# Reading an antibody interface on a bacterial Rrf2 regulator

The starting design was an antibody Fv modelled against a bacterial transcriptional regulator of the Rrf2 family, with both chains gathered around one target loop and the light chain reaching onto a neighbouring helix.

Target sequence: MSTNSRFTVAIHILTLLAHGGGEQMTSEYIAGSVNTHPVVIRRLLALLRDARLVTSQVGVGGGWQLMRSPKGITLRDIYRAVEGGPLFPLHSNTPNPRCPVGSTIQSALTGHFEEAQLALEKNLERTTVADLVQEVGALAR

Starting design: VH: EVKLLESGGGLVQPGGSLKLSCAASGFTIGEEDMNWVRQAPGKGLEWIGEIIAGKTTPNYTPSLKDKFIISRDNAKNTLYLQMIKVRSEDTALYYCVREPPWLPLFESWGQGTLVTVSA VL: QAVVTQESALTTSPGETVTLTCRSSTGAVTDGNYANWVQEKPDHLFTGLIGGTSNRAPGVPARFSGSLIGDKAALTITGAQTEDEAIYFCALYFRRAYVFGGGTKLTVL

Predicted complex (target, then binder):
């Protein structure tokens, strides 16, 4: 379970870009909407670009825009773009191999944690950025 | 130049099956959102479904979900519509429609292929 | 299922401004409904005009514009021309599906 807001802010960025009807936006404009520092936005945009969800143009009048239709961007796509590693990481140090629990506990947990990860990702596949634009528009009225 | 050419229409008996094709040129079909739309005689347009760029599972109009199967073959740059157990109300012109990948816009239309379901 | 409603027919004259509307049974139309406008001319010649509420397709004349007006999507033709006589369909996006309206027949006299 993540203790930071990277996933939520990434969702906000993409929903904002989709709401804007395909117009390019600067990281400063996006940071104003999110109410955070532009450097946080630029770091997330780089991750989203590496995942081929956004693209940028350089120069005067440049900015960021979607690279995929909002209908084709799921919350799972965003999660995979900005969250590194498993939901519940195992021990950083190898448990004591001479203890019956220590020698077996990581193997015993792997299947359970994989199931939890798959359930989370399956749930996140059900919602798109397009769905969020509609929900946000309905609420903001 | 983007071109969409539907084919495979014709006369089919009620209860039969038919597979329509849409050959695409001027773009890579797997990189675009592709749609099927139909127009029955004297009627308006009805959206059948779509297959989104990079995805394999189509979306359908809910009432049509069990009547049609949308698929594509990226190697042949071709979109398909499989029609299942056709009925007389499935008589229509069937259109292949392209949306650009970043904008939901029905930009490019084929000329349509006519399906006639005769008793 | 959502119902999308358009005027059945409108009449205008060359040079006049006319606005076609597109209403959703589920509530106000927003940018998240990605309103599309499609022109049908004889014989079943379809041309995409507008998508995503206001974005013109390449080659579509500037006299065609899309917007949201009140709770509806709108297609405005500023300075209508005789060749604009056609049937105009709107489509709205809902829950991973588009729904077309019934179409508006525009007559230019």
């Amino acid at each position: 379970m993540s203790t930071n807001s990277r996933f939520t802010v990434a969702i906000h960025i993409l929903t904002l870009l989709a709401h804007g009807g395909g117009e390019q936006m600067t990281s400063e404009y996006i940071a104003g909407s999110v109410n955070t520092h532009p450097v946080v936005i630029r770091r997330l945009l780089a991750l989203l670009r590496d995942a081929r969800l956004v693209t940028s143009q350089v120069g005067v009048g440049g900015g960021w825009q979607l690279m995929r239709s909002p209908k084709g961007i799921t919350l799972r796509d965003i999660y995979r773009a900005v969250e590194g590693g498993p939901l519940f990481p195992l021990h950083s140090n190898t448990p004591n191999p001479r203890c019956p629990v220590g020698s077996t506990i990581q193997s015993a947990l792997t299947g359970h944690f994989e199931e939890a990860q798959l359930a989370l990702e399956k749930n996140l596949e059900r919602t798109t950025v397009a769905d969020l634009v509609q929900e946000v528009g309905a609420l903001a009225r | 130049e983007v071109k969409l050419l539907e084919s495979g229409g014709g006369l089919v008996q009620p209860g039969g099956s038919l597979k329509l094709s849409c050959a695409a040129s001027g773009f890579t079909i797997g990189e675009e959102d592709m749609n099927w739309v139909r127009q029955a005689p004297g009627k308006g347009l009805e959206w059948i479904g779509e297959i989104i760029a990079g995805k394999t599972t189509p979306n359908y109009t809910p009432s049509l979900k069990d009547k049609f199967i949308i698929s594509r073959d990226n190697a042949k740059n071709t979109l398909y519509l499989q029609m299942i157990k056709v009925r007389s109300e499935d008589t229509a012109l069937y259109y292949c429609v392209r949306e650009p990948p970043w904008l939901p816009l029905f930009e490019s239309w084929g000329q349509g292929t006519l399906v006639t379901v005769s008793a | 299922q959502a119902v999308v409603t358009q005027e059945s027919a409108l009449t205008t004259s060359p040079g006049e401004t006319v606005t076609l509307t597109c209403r959703s049974s589920t509530g106000a139309v927003t940018d998240g409904n990605y309103a599309n406008w499609v022109q049908e001319k004889p014989d079943h010649l379809f041309t995409g005009l507008i998508g995503g509420t206001s974005n013109r397709a390449p080659g579509v004349p500037a006299r065609f514009s899309g917007s949201l007006i009140g709770d509806k999507a709108a297609l405005t033709i500023t300075g209508a021309q005789t060749e604009d006589e056609a049937i105009y369909f709107c489509a709205l996006y809902f829950r991973r599906a588009y729904v077309f309206g019934g179409g508006t027949k525009l007559t230019v006299l």

Binder residues carry H: for the heavy chain or L: for the light chain, numbered sequentially along each; residues without a prefix are the target's. All structures, and all gains, losses and ties, were computed rather than measured.

The target's Lys71 sat at the centre. It formed salt bridges with H:Glu50 and H:Glu99, hydrogen-bonded to L:Tyr98, and packed against H:Ile52, H:Pro104 and L:Tyr93. To one side, H:Lys55 paired with Asp77. To the other, the light chain met Ala130 and Gln134 on the helix.

## 1. H:Glu99Val and H:Pro101Val

Predicted affinity decreased with these CDR-H3 replacements. H:Glu99 had paired with Lys71, and the backbone of H:Pro101 had hydrogen-bonded to that of Ser69. The variant could not be placed confidently, so its contacts are unknown. Losing a charge partner for Lys71 or loosening a proline-stiffened loop could each explain the result.

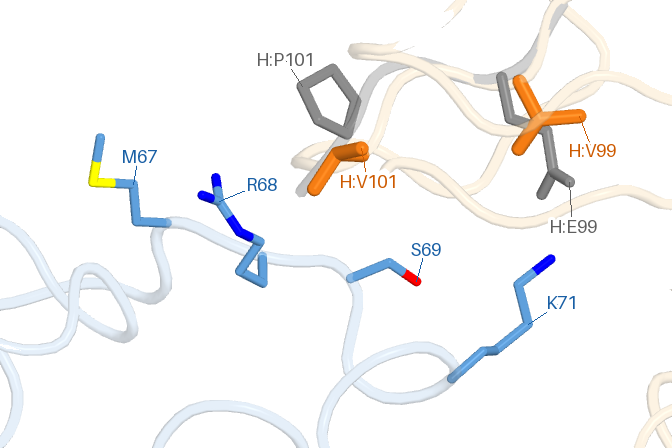
H:Glu99Val and H:Pro101Val laid onto the earlier pose near Ser69 and Lys71, with old side chains gray, new ones orange and target residues blue. The close-ups each come from a single predicted structure, whose polar contacts are dashed; some don't hold up in repeat predictions, and the text doesn't count them.

## 2. L:Tyr34Asp

This CDR-L1 replacement was predicted to impair binding. The tyrosine had rested against Pro70 and Ala130, and no reliable pose emerged without it. A short, charged aspartate probably suits that nonpolar patch poorly.

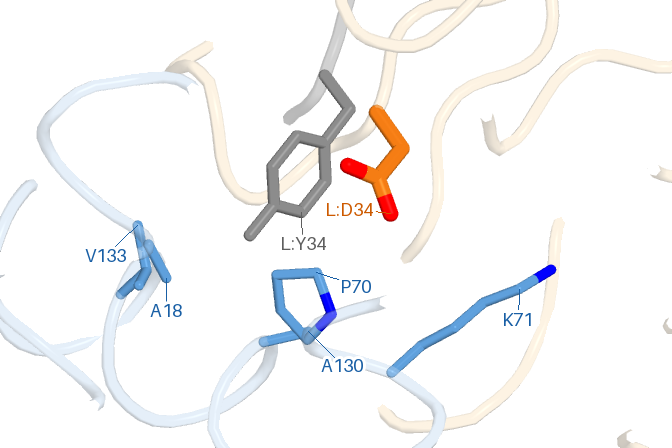
L:Tyr34Asp with target residues Pro70, Ala130 and Val133.

## 3. H:Trp102Asn, H:Pro104Ala, L:Asp31Met and L:Phe94Thr

Computed binding went down. H:Pro104 had packed against Lys71, while the others made only glancing contact: H:Trp102 around Leu66 to Pro70, L:Asp31 with His19 and Val133, and L:Phe94 with Gln134. With the new pose uncertain, no single replacement can be blamed.

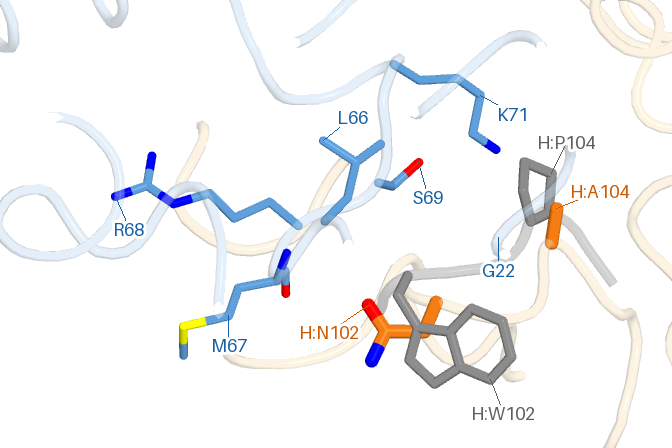
H:Trp102Asn and H:Pro104Ala beside Leu66, Ser69 and Lys71.

## 4. H:Lys55Arg, L:Asp31Asn, L:Asn33Leu and L:Tyr93Trp

The predicted effect was negative. This set altered the partner of Asp77, CDR-L1 residues that brushed His19 and Gln134, and the CDR-L3 tyrosine that lay against Lys71 and Ala130. The model gave no dependable arrangement, leaving the cause unresolved.

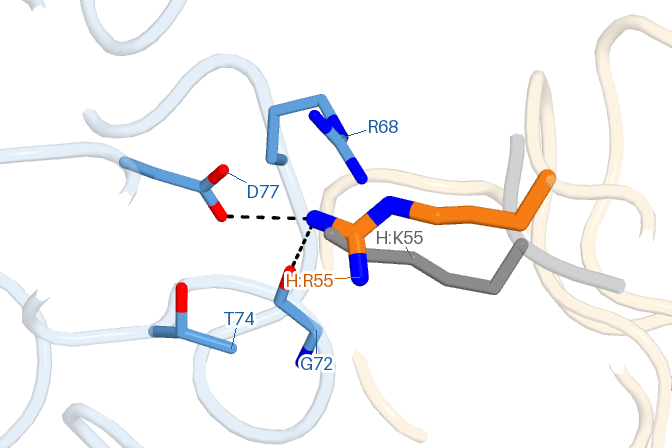
H:Lys55Arg near Gly72 and Asp77.

## 5. L:Tyr34Phe and L:Arg96Lys

Predicted binding was weaker, and the complex was again uncertain. L:Tyr34 had covered Pro70 and Ala130, and L:Arg96 had hydrogen-bonded to the backbone of Glu125 and Arg126. Lysine keeps the charge but lacks arginine's broad hydrogen-bonding head, which may have mattered, although the pair was not separated.

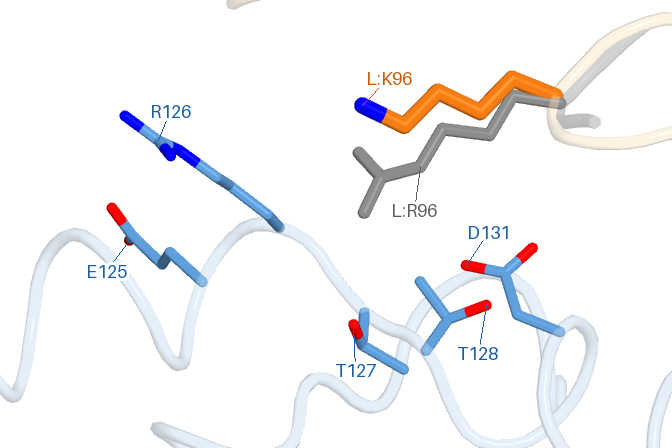
L:Arg96Lys laid onto the earlier pose near Glu125, Arg126 and Asp131.

## 6. H:Lys55Arg, H:Leu103Val, L:Asp31Asn and L:Phe94Tyr

Predicted affinity increased, and this variant became the running best. In CDR-H2, H:Arg55 kept the salt bridge to Asp77 and added a hydrogen bond to the Gly72 backbone. L:Asn31 hydrogen-bonded to the backbone of His19, which the aspartate had only grazed; an amide can donate a hydrogen bond where a carboxylate cannot. Elsewhere, H:Asp33 gained a salt bridge to Lys71.

H:Val103 made no steady contact, and L:Tyr94 stayed marginal at Gln134. The new polar contacts plausibly helped, but the credit belongs to the set. H:Arg55 and L:Asn31 had also appeared in variant 4, so their company evidently mattered.

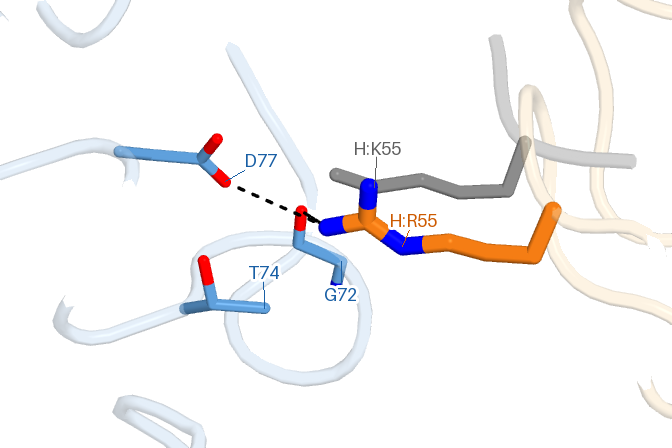
H:Lys55Arg with Gly72, Thr74 and Asp77.

## 7. H:Trp102Asn and L:Tyr93Trp

Computed binding was essentially unchanged, and neither replacement was kept. H:Asn102 packed against Leu66, which the tryptophan had only brushed. L:Trp93 preserved the tyrosine's packing on Lys71 and its backbone hydrogen bond to Gln134, suggesting that another aromatic ring could serve there. New contacts from H:Pro104 to Pro70 and L:Arg95 to Asp131 brought no net benefit.

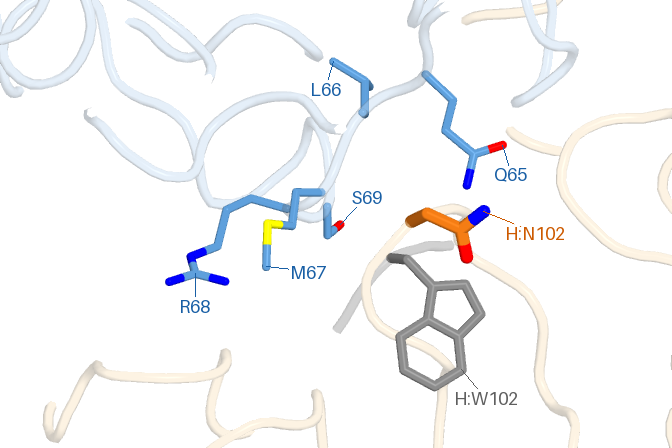
H:Trp102Asn alongside Gln65, Leu66 and Ser69.

## 8. L:Asn55Lys

This CDR-L2 replacement was predicted to improve binding and joined the running best. The asparagine's hydrogen bond to the Gly21 backbone disappeared, and the lysine only skimmed Gly21, Gly22 and Glu23. Meanwhile, H:Val103 settled against Gly21 and Gly22, and H:Pro104 against Pro70. The gain may reflect better seating of CDR-H3 or a loose attraction to Glu23; the lysine's own contacts hardly explain it.

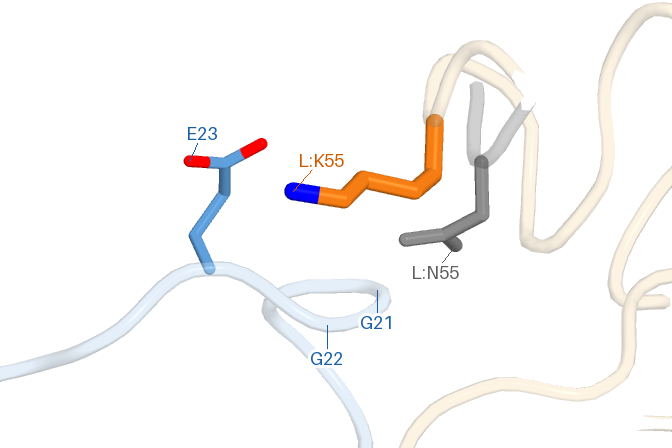
L:Asn55Lys near Gly21, Gly22 and Glu23.

## 9. H:Glu31Ser, L:Asn31Gln, L:Tyr34Phe and L:Gly52Asp

Computed binding went down for this combination. L:Gln31 packed on His19 and Gly21 but lost the hydrogen bond to the His19 backbone, perhaps because it was too long. L:Phe34 gave up a hydrogen bond to the Ala18 backbone, kept Pro70 and added Ala130. H:31 remained without steady contact, and L:52 still just grazed Gly21.

H:Val103 also lost its packing on the glycines, and H:Asp33 a hydrogen bond to Ser69. Any of these losses could have contributed.

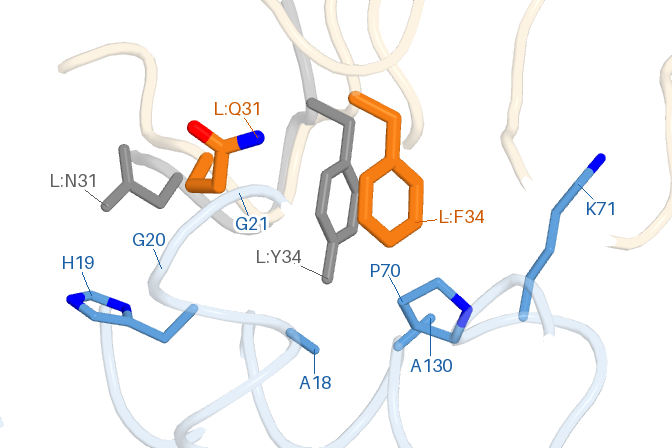
L:Asn31Gln and L:Tyr34Phe near Ala18, His19, Pro70 and Ala130.

## 10. L:Gly32Val, L:Asn33Thr, L:Tyr93Asp and L:Arg95Lys

Predicted affinity decreased sharply, and no trustworthy pose remained. All these positions had faced the helix: L:Gly32 and L:Tyr93 hydrogen-bonded to Gln134 through their backbones, L:Asn33 brushed it, and L:Arg95 paired with Asp131. Adding bulk at the glycine and removing the ring that packed on Lys71 are both plausible causes.

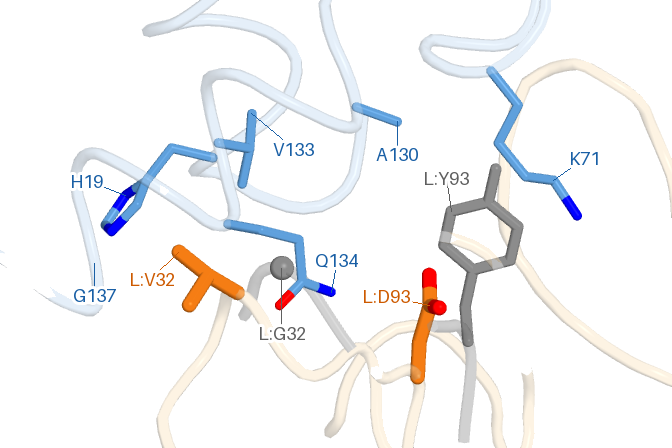
L:Gly32Val and L:Tyr93Asp with Lys71, Ala130 and Gln134.

## 11. H:Arg55His and L:Tyr94Glu

The pair was predicted to impair binding. Histidine kept the hydrogen bond to the Gly72 backbone and avoided arginine's closeness to the like-charged Arg68, but it lost the Asp77 salt bridge. L:Glu94 stayed peripheral at Gln134. Nearby, L:Arg95 lost its salt bridge to Asp131 and L:Tyr98 its hydrogen bond to Lys71, so the cost may have been spread across both chains.

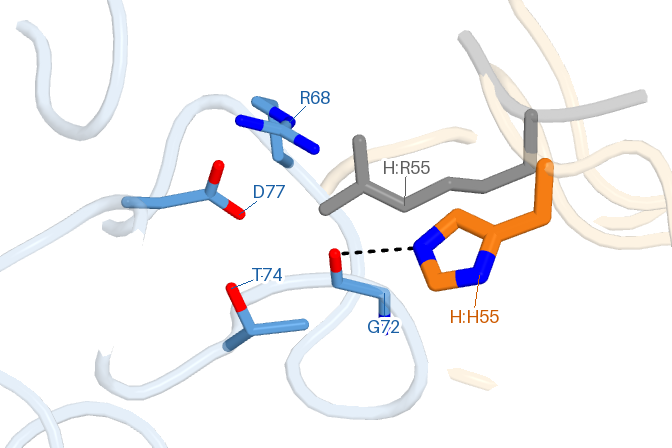
H:Arg55His among Arg68, Gly72 and Asp77.

## 12. L:Arg95Lys

The predicted effect was neutral, and the running best stood. Arginine had packed and paired with Asp131, whereas lysine made only light contact with Asp131 and Gln134. H:Val103 also slipped off Gly22. This salt bridge was apparently dispensable.

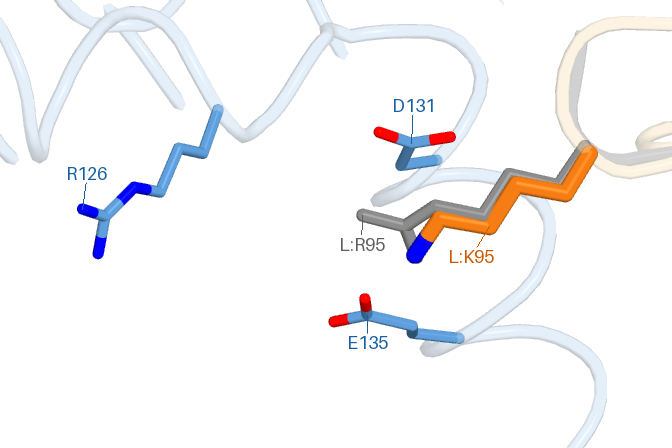
L:Arg95Lys near Arg126, Asp131 and Glu135.

## 13. L:Tyr34Phe and L:Arg95Lys

Predicted binding was stronger, and both replacements were carried forward. L:Lys95 again only skimmed Asp131 and Gln134. L:Phe34 traded the hydrogen bond to Ala18 for broader packing across Pro70, Ala130 and Val133.

Because L:Arg95Lys alone had been neutral, the phenylalanine probably supplied the gain, its ring fitting the nonpolar patch better without a hydroxyl. The setbacks in variants 5 and 9 may therefore have come from the accompanying replacements.

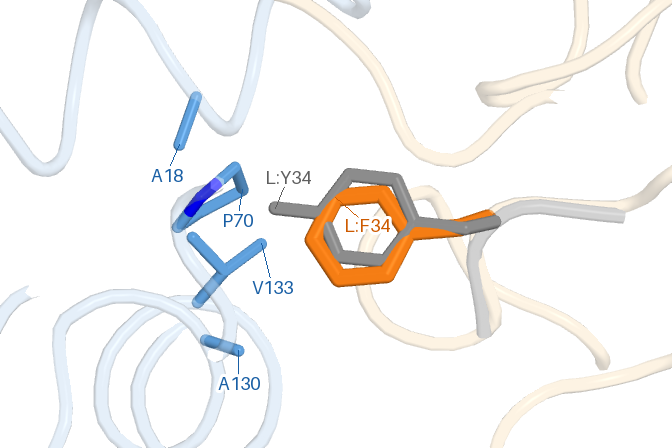
L:Tyr34Phe with Ala18, Pro70, Ala130 and Val133.

## 14. H:Trp102Asn

Computed binding went down steeply, and the binder could no longer be placed with confidence. The tryptophan had only lightly touched Gly22, Gln65 and Leu66, so its contacts do not explain the size of the drop. It might support the shape of CDR-H3. Any such role depended on context, since variant 7 tolerated the same replacement alongside L:Trp93 in an earlier background.

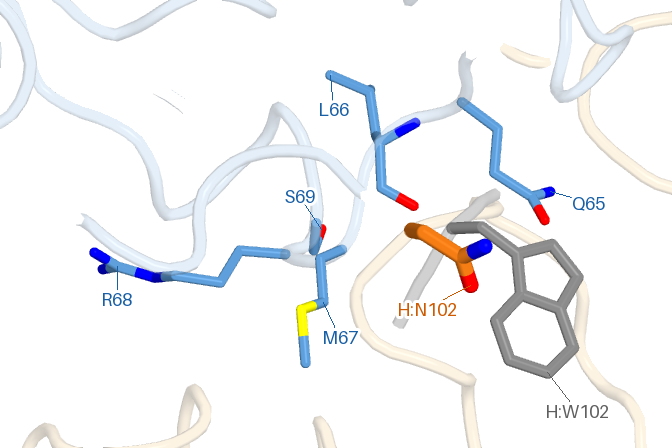
H:Trp102Asn laid onto the earlier pose near Gln65, Leu66 and Ser69.

## 15. H:Pro104Val and L:Gly32Met

The predicted effect was strongly negative, with no convincing pose. H:Pro104 had packed on Pro70 and Lys71, and the L:Gly32 backbone had hydrogen-bonded to Gln134. Proline restrains a loop and glycine permits close approach, so either replacement could have disturbed the fit. Neither position was ever changed alone.

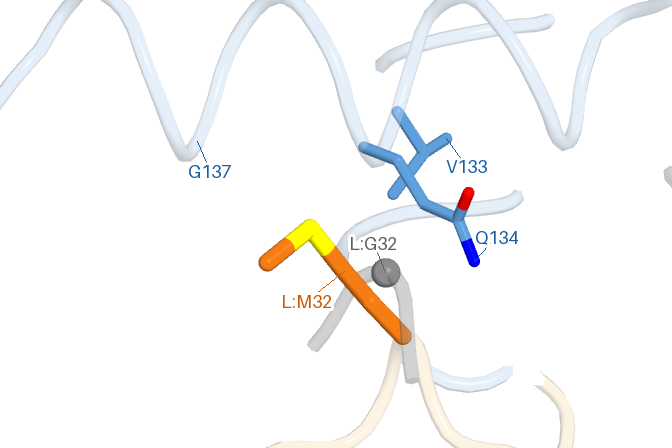
L:Gly32Met beside Val133, Gln134 and Gly137.

## What this target wants from a binder

The overall best was variant 13, with a confidently modelled interface and far stronger predicted binding than the start. It carried H:Lys55Arg, H:Leu103Val, L:Asp31Asn, L:Tyr34Phe, L:Asn55Lys, L:Phe94Tyr and L:Arg95Lys.

Final design: VH: EVKLLESGGGLVQPGGSLKLSCAASGFTIGEEDMNWVRQAPGKGLEWIGEIIAGRTTPNYTPSLKDKFIISRDNAKNTLYLQMIKVRSEDTALYYCVREPPWVPLFESWGQGTLVTVSA VL: QAVVTQESALTTSPGETVTLTCRSSTGAVTNGNFANWVQEKPDHLFTGLIGGTSKRAPGVPARFSGSLIGDKAALTITGAQTEDEAIYFCALYYKRAYVFGGGTKLTVL

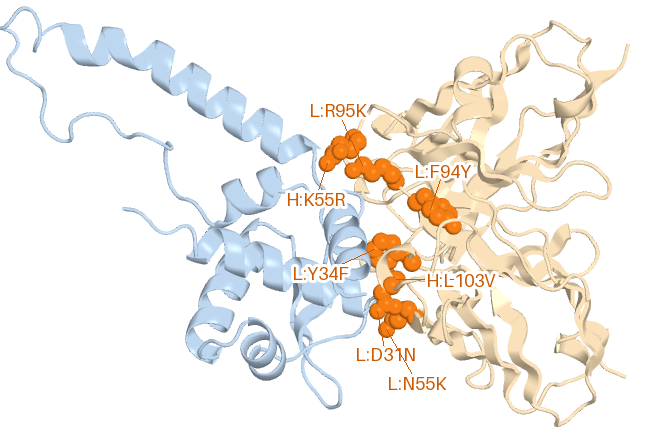
The whole final complex, with the target pale blue, the binder pale orange and side chains that differ from the start as orange spheres.

The predictions favor enclosing Lys71 with the acidic H:Asp33, H:Glu50 and H:Glu99, while H:Ile52, H:Pro104 and the aromatic L:Tyr93 and L:Tyr98 pack around it. They also favor a nonpolar ring at L:34 against Pro70, Ala130 and Val133, and lysine at L:55 near the Gly21 loop.

Around that core, the favored design hydrogen-bonded to exposed target backbone: H:Pro101 to Ser69, L:Asn31 to His19, H:Arg55 to Gly72 and L:Arg96 to Arg126. In the final model, L:Arg96 also paired with Asp131, while H:Arg55 no longer showed its Asp77 salt bridge. L:95 accepted either arginine or lysine.

The clearest replacements to avoid are aspartate at L:34 and, in the final background, asparagine at H:102. More tentatively, because the evidence came from combined replacements, the predictions favor keeping glycine at L:32, an aromatic ring at L:93, glutamate at H:99 and the prolines at H:101 and H:104.